The target is a bacterial cupin domain-containing protein.

Target sequence: MSFENKYEVTSFNADINEFKVQAIFNDSYSKEIQILMPKGSMMQEHSAPAPIIVQVLKGEIDFIIDNKANNLKEFDCIRVKANIAHSLIAKDNSIIRLSLFKNDTFSRVCSVKIKQ

Starting binder: SKEEEALKESIRKQLLAFLKKNPNIYYYMDEEEFEEIVEELYEALKDYEEAELHITDGGEYTIKGIPKN

Predicted structure:
């Protein structure tokens, strides 16, 4: 699919009605994610298995690492190394672009058994 | 069908419970990816009593039906 097209045009813009994660581009090299965060919504502490860049396209968030809030407004971004724990709080209705830079060192595999 | 939707809803509940314990995966999975996994688990459970999902933080996954001993 991706090899049949020389390029793709899209937009990171949507109505902010609920917390939502949507992959906009997802290929072998990167995952580009739109995160919609209504004012007051939160992402609990987590980490990515690869480096990320997080940019605020609209609104305002606190990006929290080691209990330090990094206030990010429209156009601001933060670059985070793999496996660094972080959380987010939306100070206003926000659209976030998250770029996950895939690599060959993904090592965390989780499993679950689903029963009838 | 009614039976199909009941099984899919059971799968969703189990998958969501697992994902909520794994925020490193949960926060990078969109609704389309979630429903795709649900559909694949449903297909596996047509032939098996259990199916095992293996999933990475990057969202790559495999699903395997579990044979009875």
């Amino acid at each position: 699919m991706s090899f049949e097209n020389k390029y793709e045009v899209t937009s990171f813009n949507a109505d902010i009605n609920e917390f939502k994660v949507q992959a906009i581009f997802n290929d072998s090299y990167s995952k580009e994610i739109q995160i919609l965060m209504p004012k007051g919504s939160m992402m609990q502490e987590h980490s990515a298995p690869a480096p990320i860049i997080v940019q605020v396209l609209k609104g305002e968030i606190d990006f929290i690492i080691d209990n330090k809030a990094n206030n990010l407004k429209e156009f601001d971004c933060i670059r985070v190394k793999a496996n660094i724990a972080h959380s987010l709080i939306a100070k206003d209705n926000s659209i976030i672009r998250l770029s996950l830079f895939k690599n060959d060192t993904f090592s965390r595999v989780c499993s679950v058994k689903i029963k009838q | 069908s009614k039976e199909e939707e009941a099984l899919k809803e059971s799968i969703r509940k189990q998958l969501l419970a697992f994902l909520k314990k794994n925020p490193n995966i949960y926060y990078y999975m969109d609704e389309e990816e979630f429903e795709e996994i649900v559909e694949e688990l449903y297909e596996a459970l047509k032939d098996y009593e259990e199916a095992e999902l293996h999933i990475t933080d990057g969202g790559e996954y495999t699903i395997k039906g579990i044979p009875k001993n």

The structures and binding effects described here come from prediction and are presumably reasonable estimates, but none has been measured.

## Step 1: E49N

The E49N variant, set against the running best, is predicted to bind about equally well. Binder residue 49 lies in the loop before the first strand, and Glu and Asn make the same backbone-to-backbone hydrogen bond with target Gln116. A main-chain contact needs no particular side chain, which probably explains the indifference. The starting design stays.

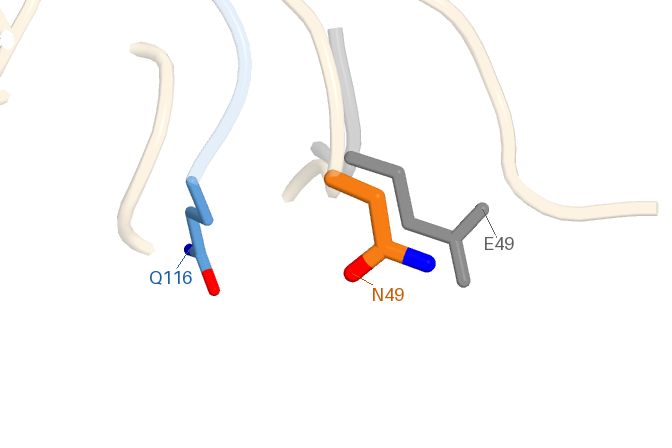
E49N near target Gln116, with the old side chain in gray, the new one in orange and target residues in blue. In every panel, a dashed line is a polar contact in that particular model; only those that persist from model to model count as bonds in the text.

## Step 2: F18D, L41F, A51H

According to the prediction, F18D, L41F and A51H make the binder far worse at holding the target, and no reliable complex emerges. In the running best, Phe18 of helix 1 covers target Cys110, Ser111 and Val112, Leu41 of helix 3 meets target Ile114, and Ala51 pairs its backbone with that same isoleucine. A carboxylate against this largely nonpolar stretch could be costly, as could crowding from the two larger side chains. We cannot separate these effects, and none of the replacements is kept.

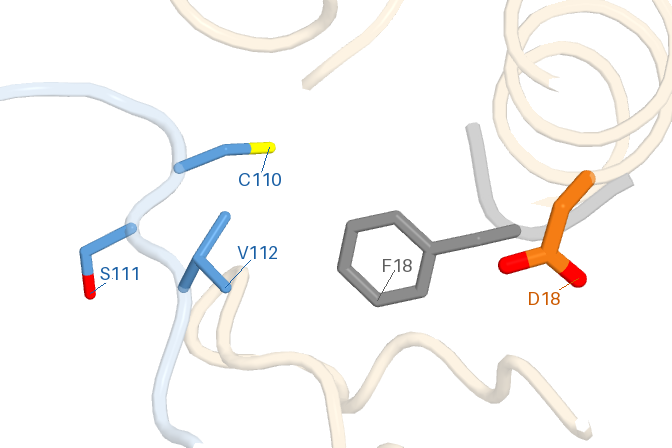
F18D beside target Cys110, Ser111 and Val112.

## Step 3: Y27F, L53S, D57E

Together, Y27F, L53S and D57E appear to compromise predicted binding severely, leaving the binder's placement uncertain. Tyr27, in helix 2, normally nestles among target Phe19, Met43, Gln44 and His46 and hydrogen-bonds to the Gln44 backbone. Binder Leu53 rests against target Val112, while Asp57 forms a salt bridge with target Arg108. The replacements remove a hydroxyl, shrink a hydrophobic side chain and lengthen an acid. Any of these might matter, and all are dropped.

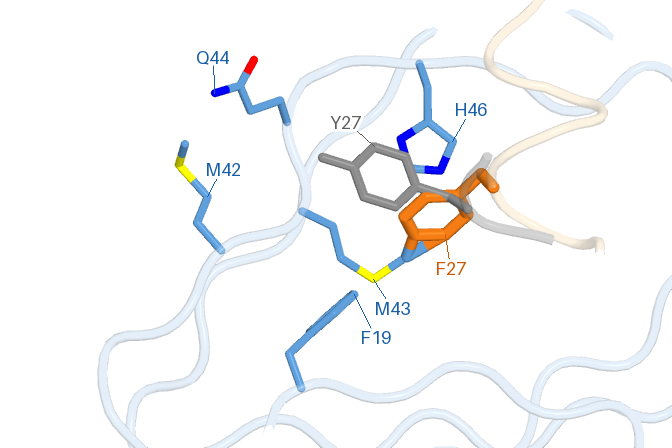
Y27F among target Phe19, Met43, Gln44 and His46.

## Step 4: Y48F

The Y48F variant is modelled as roughly equivalent to the running best. This binder loop residue hydrogen-bonds to target Gln116 through its backbone, and Phe preserves that bond. The tyrosine hydroxyl seems to contribute little, and the starting design remains in place.

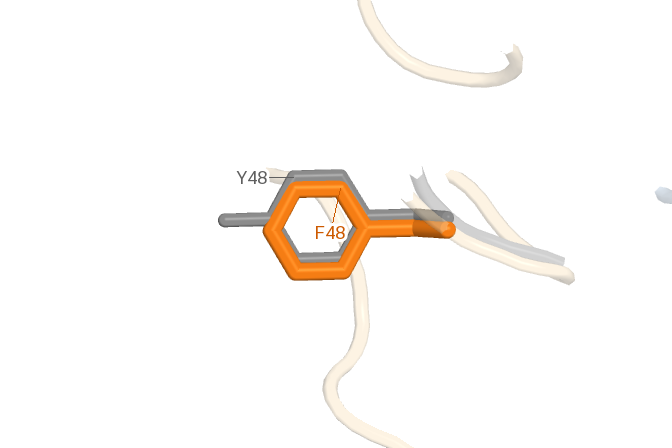
Y48F, with no target residue near enough to be drawn.

## Step 5: N24D, Y28H, E49D

With N24D, Y28H and E49D, the prediction has the binder holding the target better. In helix 2, Asp24 retains the hydrogen bond that Asn made to the backbone of target Ser47, engages that serine more closely and adds a salt bridge to target Arg108. His28 keeps its backbone bond to target Lys31 and its contact with Ile33 and Ala48, but gives up the tyrosine's contact with His46 and Leu98. Binder Asp49 pairs with target Gln116 as before, and binder Asp30 loses touch with target Val21.

The new charge pair is the most attractive explanation, although it is not tested alone. All three replacements go into the running best.

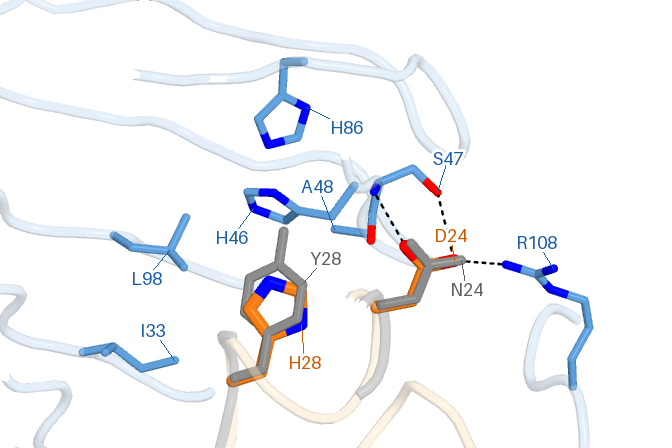
Y28H and N24D with target Ile33, His46, Ser47, Ala48, Leu98 and Arg108.

## Step 6: E33Q, E50N, I55F

The combination of E33Q, E50N and I55F appears neutral for predicted binding, though the binder docks differently. In helix 3, Glu33 had a salt bridge to target Lys31 and a hydrogen bond to Asn26; Gln33 instead reaches the Val21 backbone and Phe106. On the binder's first strand, Asn50 loses the salt bridge to target Lys115 and Phe55 loses the backbone pairing with Cys110, neither finding a stable partner. Because the whole arrangement changes, the tie says little about whether the original contacts are dispensable. The running best stands.

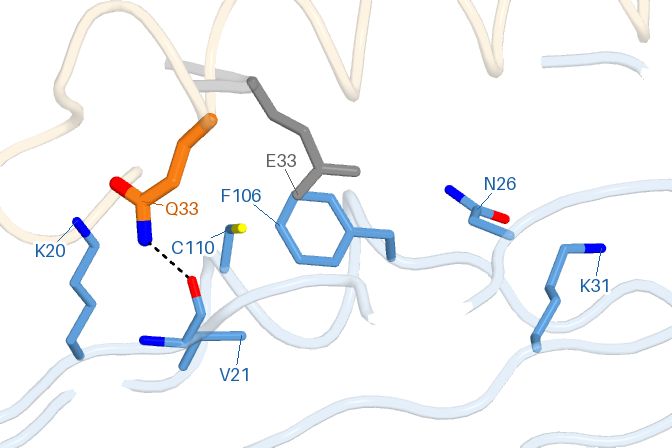
E33Q with target Val21, Asn26, Lys31 and Phe106.

## Step 7: D24L, Y48N, D57V

Set against the running best, the D24L, Y48N and D57V variant is a far weaker predicted binder, with no dependable docking. Binder Asp24 and Asp57 both form salt bridges with target Arg108, and hydrophobic replacements remove both partners at once. Leucine also cannot supply side-chain hydrogen bonds to target Ser47. Binder Tyr48 has no persistent target contact in this design, so the lost acids are the likelier cause. The variant is discarded.

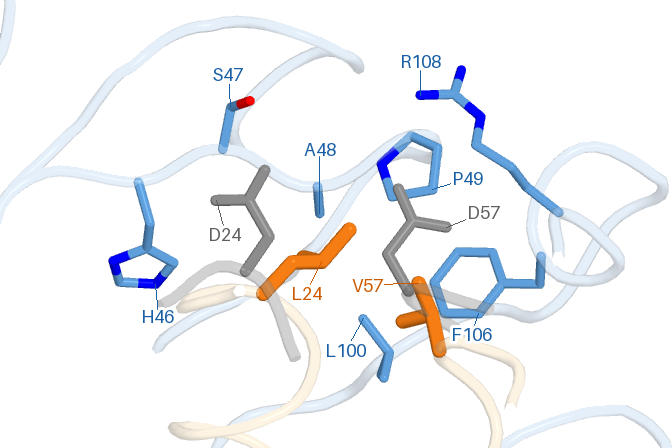
D57V and D24L near target Ser47, Pro49 and Arg108.

## Step 8: L7A, L15R, E33A

The prediction makes the binder much worse at holding the target with L7A, L15R and E33A, and it settles on no convincing complex. In helix 1, Leu7 had leaned on target Gln116, while Leu15 only grazed Ile114. Ala33 cannot reproduce the glutamate's bonds to target Asn26 and Lys31. Since Leu15 contributes so little directly, arginine there might instead disturb the binder's own hydrophobic core, though that is conjecture. Nothing is carried forward.

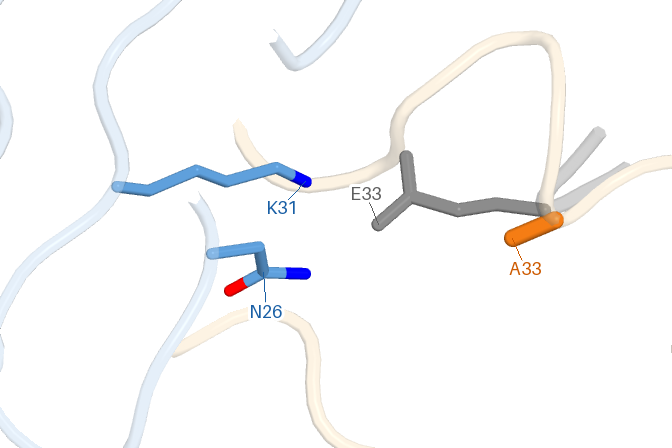
E33A near target Asn26 and Lys31, with the variant laid onto the earlier design's pose.

## Step 9: I55D, T56N, I66E

I55D, T56N and I66E appear to cost a great deal of predicted binding, and the complex is no longer well defined. Ile55 had paired its backbone with target Cys110, its strand neighbor Thr56 had met Ser107, and Ile66, in a later binder loop, had touched Lys113. Ile and Thr are β-branched and favor strands, whereas Asp and Asn generally do not, so the pairing edge may be destabilized. Losing two hydrophobic side chains could also hurt the fold. The running best is unchanged.

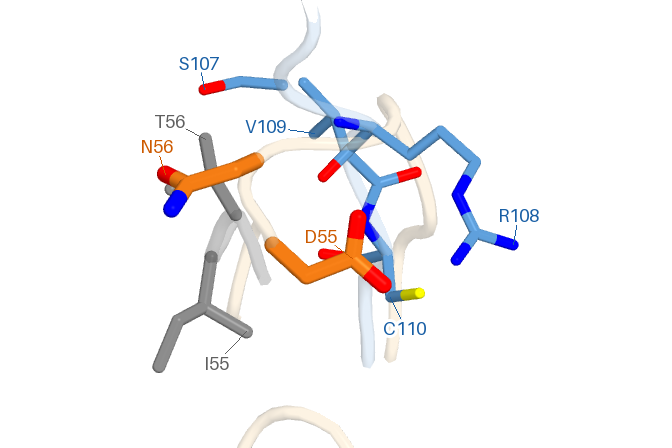
T56N and I55D along target Ser107 to Cys110, with the variant laid onto the earlier design's pose.

## Step 10: H28F, Y48N, D49E

The H28F, Y48N and D49E variant comes out about level with the running best in predicted binding. Phe28 recovers the contacts with target His46 and Leu98 that tyrosine once made. Asn48 gains a backbone hydrogen bond to target Gln116, while Glu49 loses its pairing there and merely brushes the target's tail. Elsewhere, binder Asn22 picks up target Arg108, but Asp24 loosens its hold on Ser47 and Thr56 leaves Ser107.

Gains and losses may simply cancel, and the variant is not adopted. Its tolerance of Y48N supports suspecting the lost aspartates in step 7.

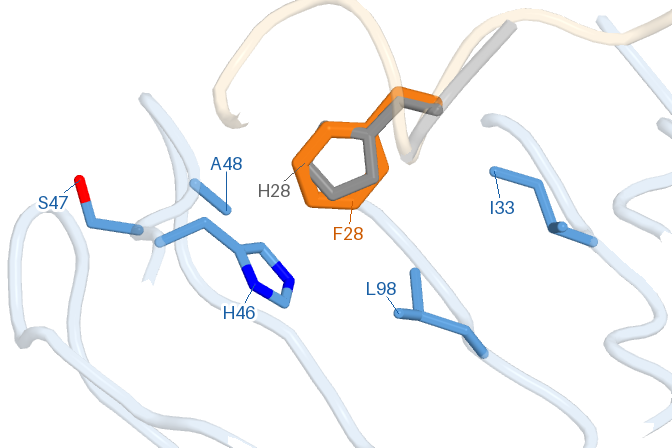
H28F with target Ile33, His46, Ala48 and Leu98.

## Step 11: E52M

According to the prediction, E52M makes the binder far better at holding the target. Glu52, in the first strand, lay against target Lys113; Met52 lies against Val109 and Ser111, and the pose shifts. The target's C-terminal strand effectively slides by two residues along the binder. Binder Ile11 and Gln14 move from target Ile114 to Val112, Gln14 now hydrogen-bonds to the Lys113 backbone, and Leu7 releases Gln116.

This is a single replacement, so the credit is its own. Plausibly, a flexible nonpolar side chain suits the surface around Val109 better than a carboxylate and so favors the new register. Met52 joins the running best.

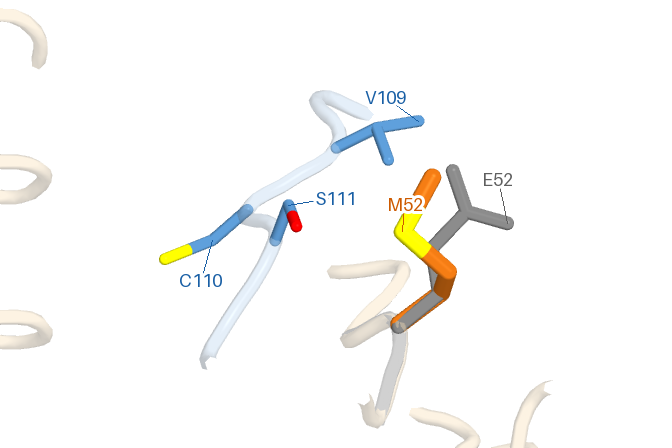
E52M beside target Val109, Cys110 and Ser111, with the old binder laid onto the new pose.

## Step 12: I25D, M52N, D57H

I25D, M52N and D57H appear to undermine predicted binding badly, with no trustworthy pose remaining. In the shifted complex, binder Ile25 lies against target Arg108, and Asp57 sits by Pro49 and Leu100. Asn52 is shorter and more polar than methionine and may forfeit its contact with target Val109, while His57 adds bulk in a loop. Although an acid at 25 might seem to suit the arginine, it does not rescue this combination, which is set aside.

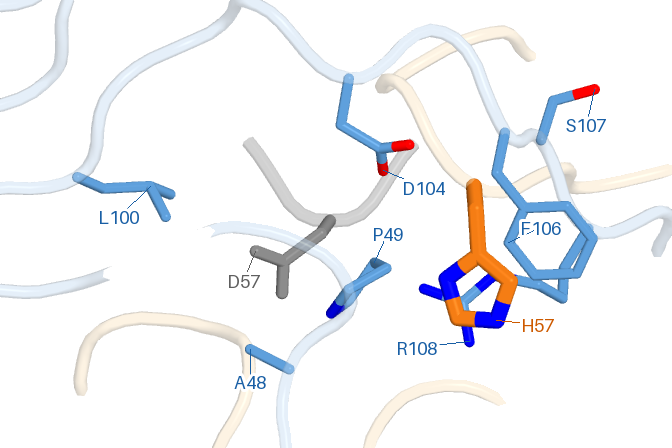
D57H near target Pro49, Leu100 and Asp104, with the variant laid onto the earlier design's pose.

## Step 13: D24V, Y27T, I55M

Compared with the running best, the D24V, Y27T and I55M variant is expected to bind far more weakly, and its docking is unresolved. Val24 cannot form the salt bridge to target Arg108. Thr27 is too small to replace the ring among target Phe19, Met43 and His46, or to reach the Gln44 backbone readily. Met55 could in principle retain the main-chain pairing, now with Arg108, so I would suspect the helix 2 replacements first. None is retained.

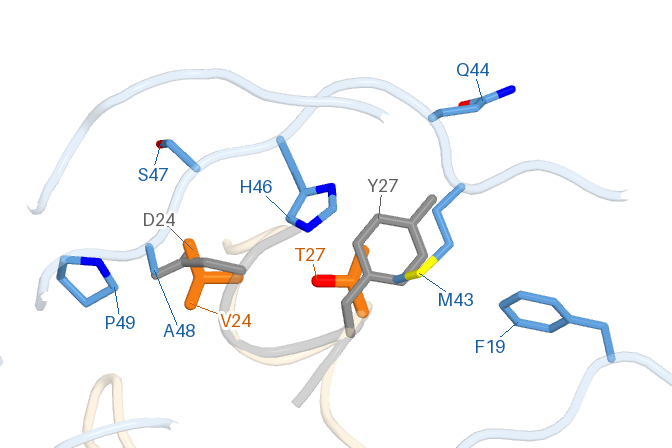
Y27T and D24V with target Phe19, Met43, Gln44, His46 and Ala48.

## Step 14: K20E, Y26K, D49E

K20E, Y26K and D49E leave the binder better at holding the target in the prediction. Neither Lys20 in helix 1 nor Tyr26 in helix 2 had a lasting target contact. Now Lys26 hydrogen-bonds to target Gln44, and Glu20 just reaches it. Glu49 keeps the backbone pairing with target Ile114 and also rests against that residue, perhaps thanks to its extra methylene. These modest additions at the rim may share the benefit. All three are kept, returning position 49 to its starting residue.

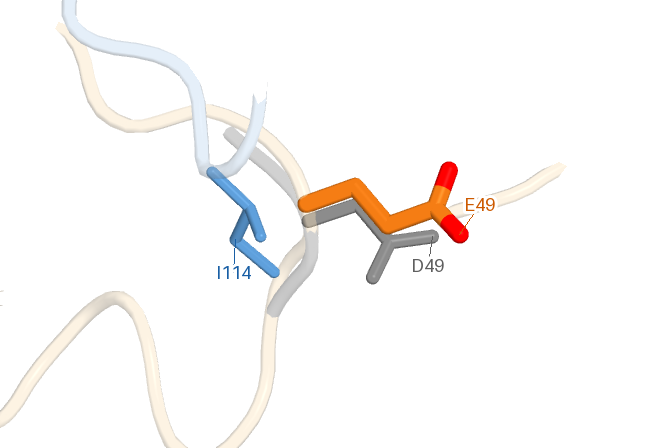
D49E beside target Ile114.

## Step 15: F18S, M29I, M52I

F18S, M29I and M52I appear to weaken predicted binding sharply. Phe18 had spanned target Arg108, Val109 and Cys110, whereas Ser18 meets only Val112. Ile52 loses methionine's contact with target Ser111 and scarcely reaches Val112. Binder loop residue 29 remains marginal, near target Val21 and Lys31.

The pose slips back toward the earlier arrangement, with binder Ile11 and Gln14 on target Ile114 and Leu7 on Gln116. The ring at 18, the unbranched chain at 52, or both may be needed to hold the newer register. The running best is retained.

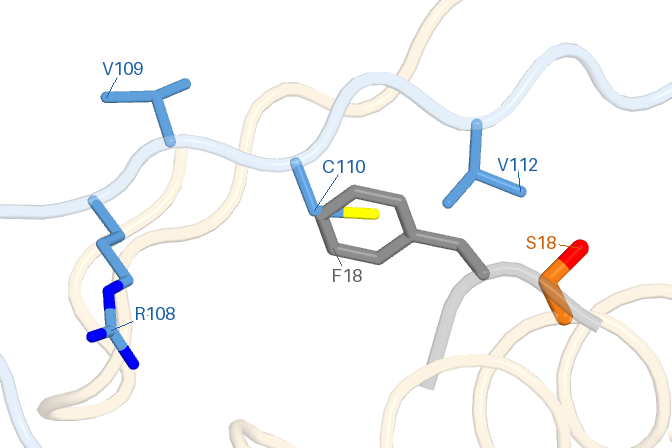
F18S with target Arg108, Val109, Cys110 and Val112.

## Step 16: D24K, E31D, E50D

The D24K, E31D and E50D variant is a far weaker predicted binder than the running best and has no credible docked pose. Lys24 puts a positive charge where aspartate paired with target Arg108, so repulsion is a reasonable suspicion. Shortening binder Glu50 may also break its hydrogen bond to target Ser111 and its contact with Lys113. Binder Glu31, in helix 3, had only skimmed target Val21. These replacements are dropped.

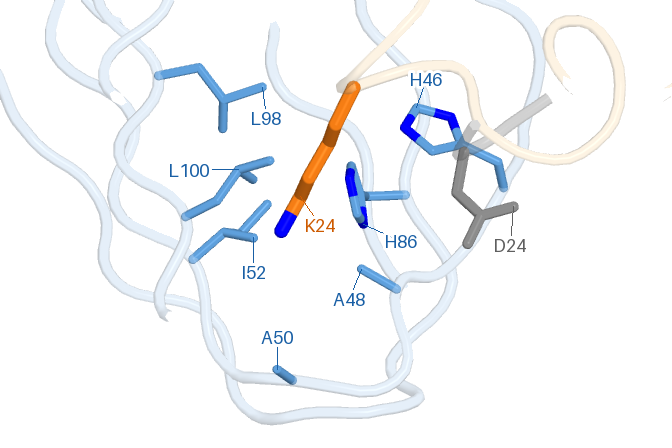
D24K near target His46, Ala48 and Leu100, with the variant laid onto the earlier design's pose.

## What the predictions favor

The best design overall comes from step 14. It carries K20E, N24D, Y26K, Y28H and E52M, and is predicted to bind far better than the start, with a confidently modelled interface.

Final binder: SKEEEALKESIRKQLLAFLEKNPDIKYHMDEEEFEEIVEELYEALKDYEEAMLHITDGGEYTIKGIPKN

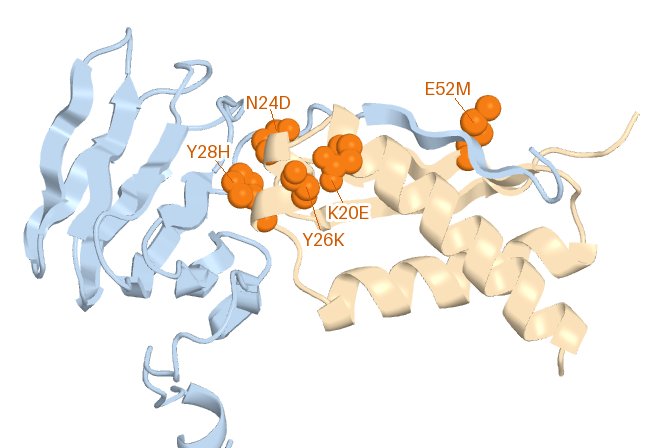
The whole final complex, with the target in pale blue, the binder in pale orange and side chains that differ from the start as orange spheres.

The predictions favor a binder that pairs with the target's C-terminal strand. Binder residues 49, 51, 53 and 55 make backbone bonds to target Ile114, Val112, Cys110 and Arg108, respectively, while hydrophobic Ile11, Phe18, Leu41, Leu45 and Leu53 cover that segment. Methionine at binder position 52 is the one individually demonstrated gain; variants with Asn or Ile there fare poorly, though alongside other changes.

Helix 2 supplies the other main grip. The models favor an acid at binder position 24 for target Arg108, and tyrosine at 27 among target Phe19, Met43, Gln44 and His46. Position 28 accommodates His, Phe or Tyr against target Ile33. At the rim, binder Lys26 bonds to target Gln44, and binder Glu33 and Glu60 pair with target Lys31 and Lys102. Binder positions 48 and 49 look comparatively forgiving.

The changes to avoid are small polar residues at binder position 18, hydrophobic or positive ones at 24, replacement of Tyr27 or Asp57, and poor strand formers along the pairing edge. Each warning rests on combined replacements, so it marks a likely risk without establishing an individual cause.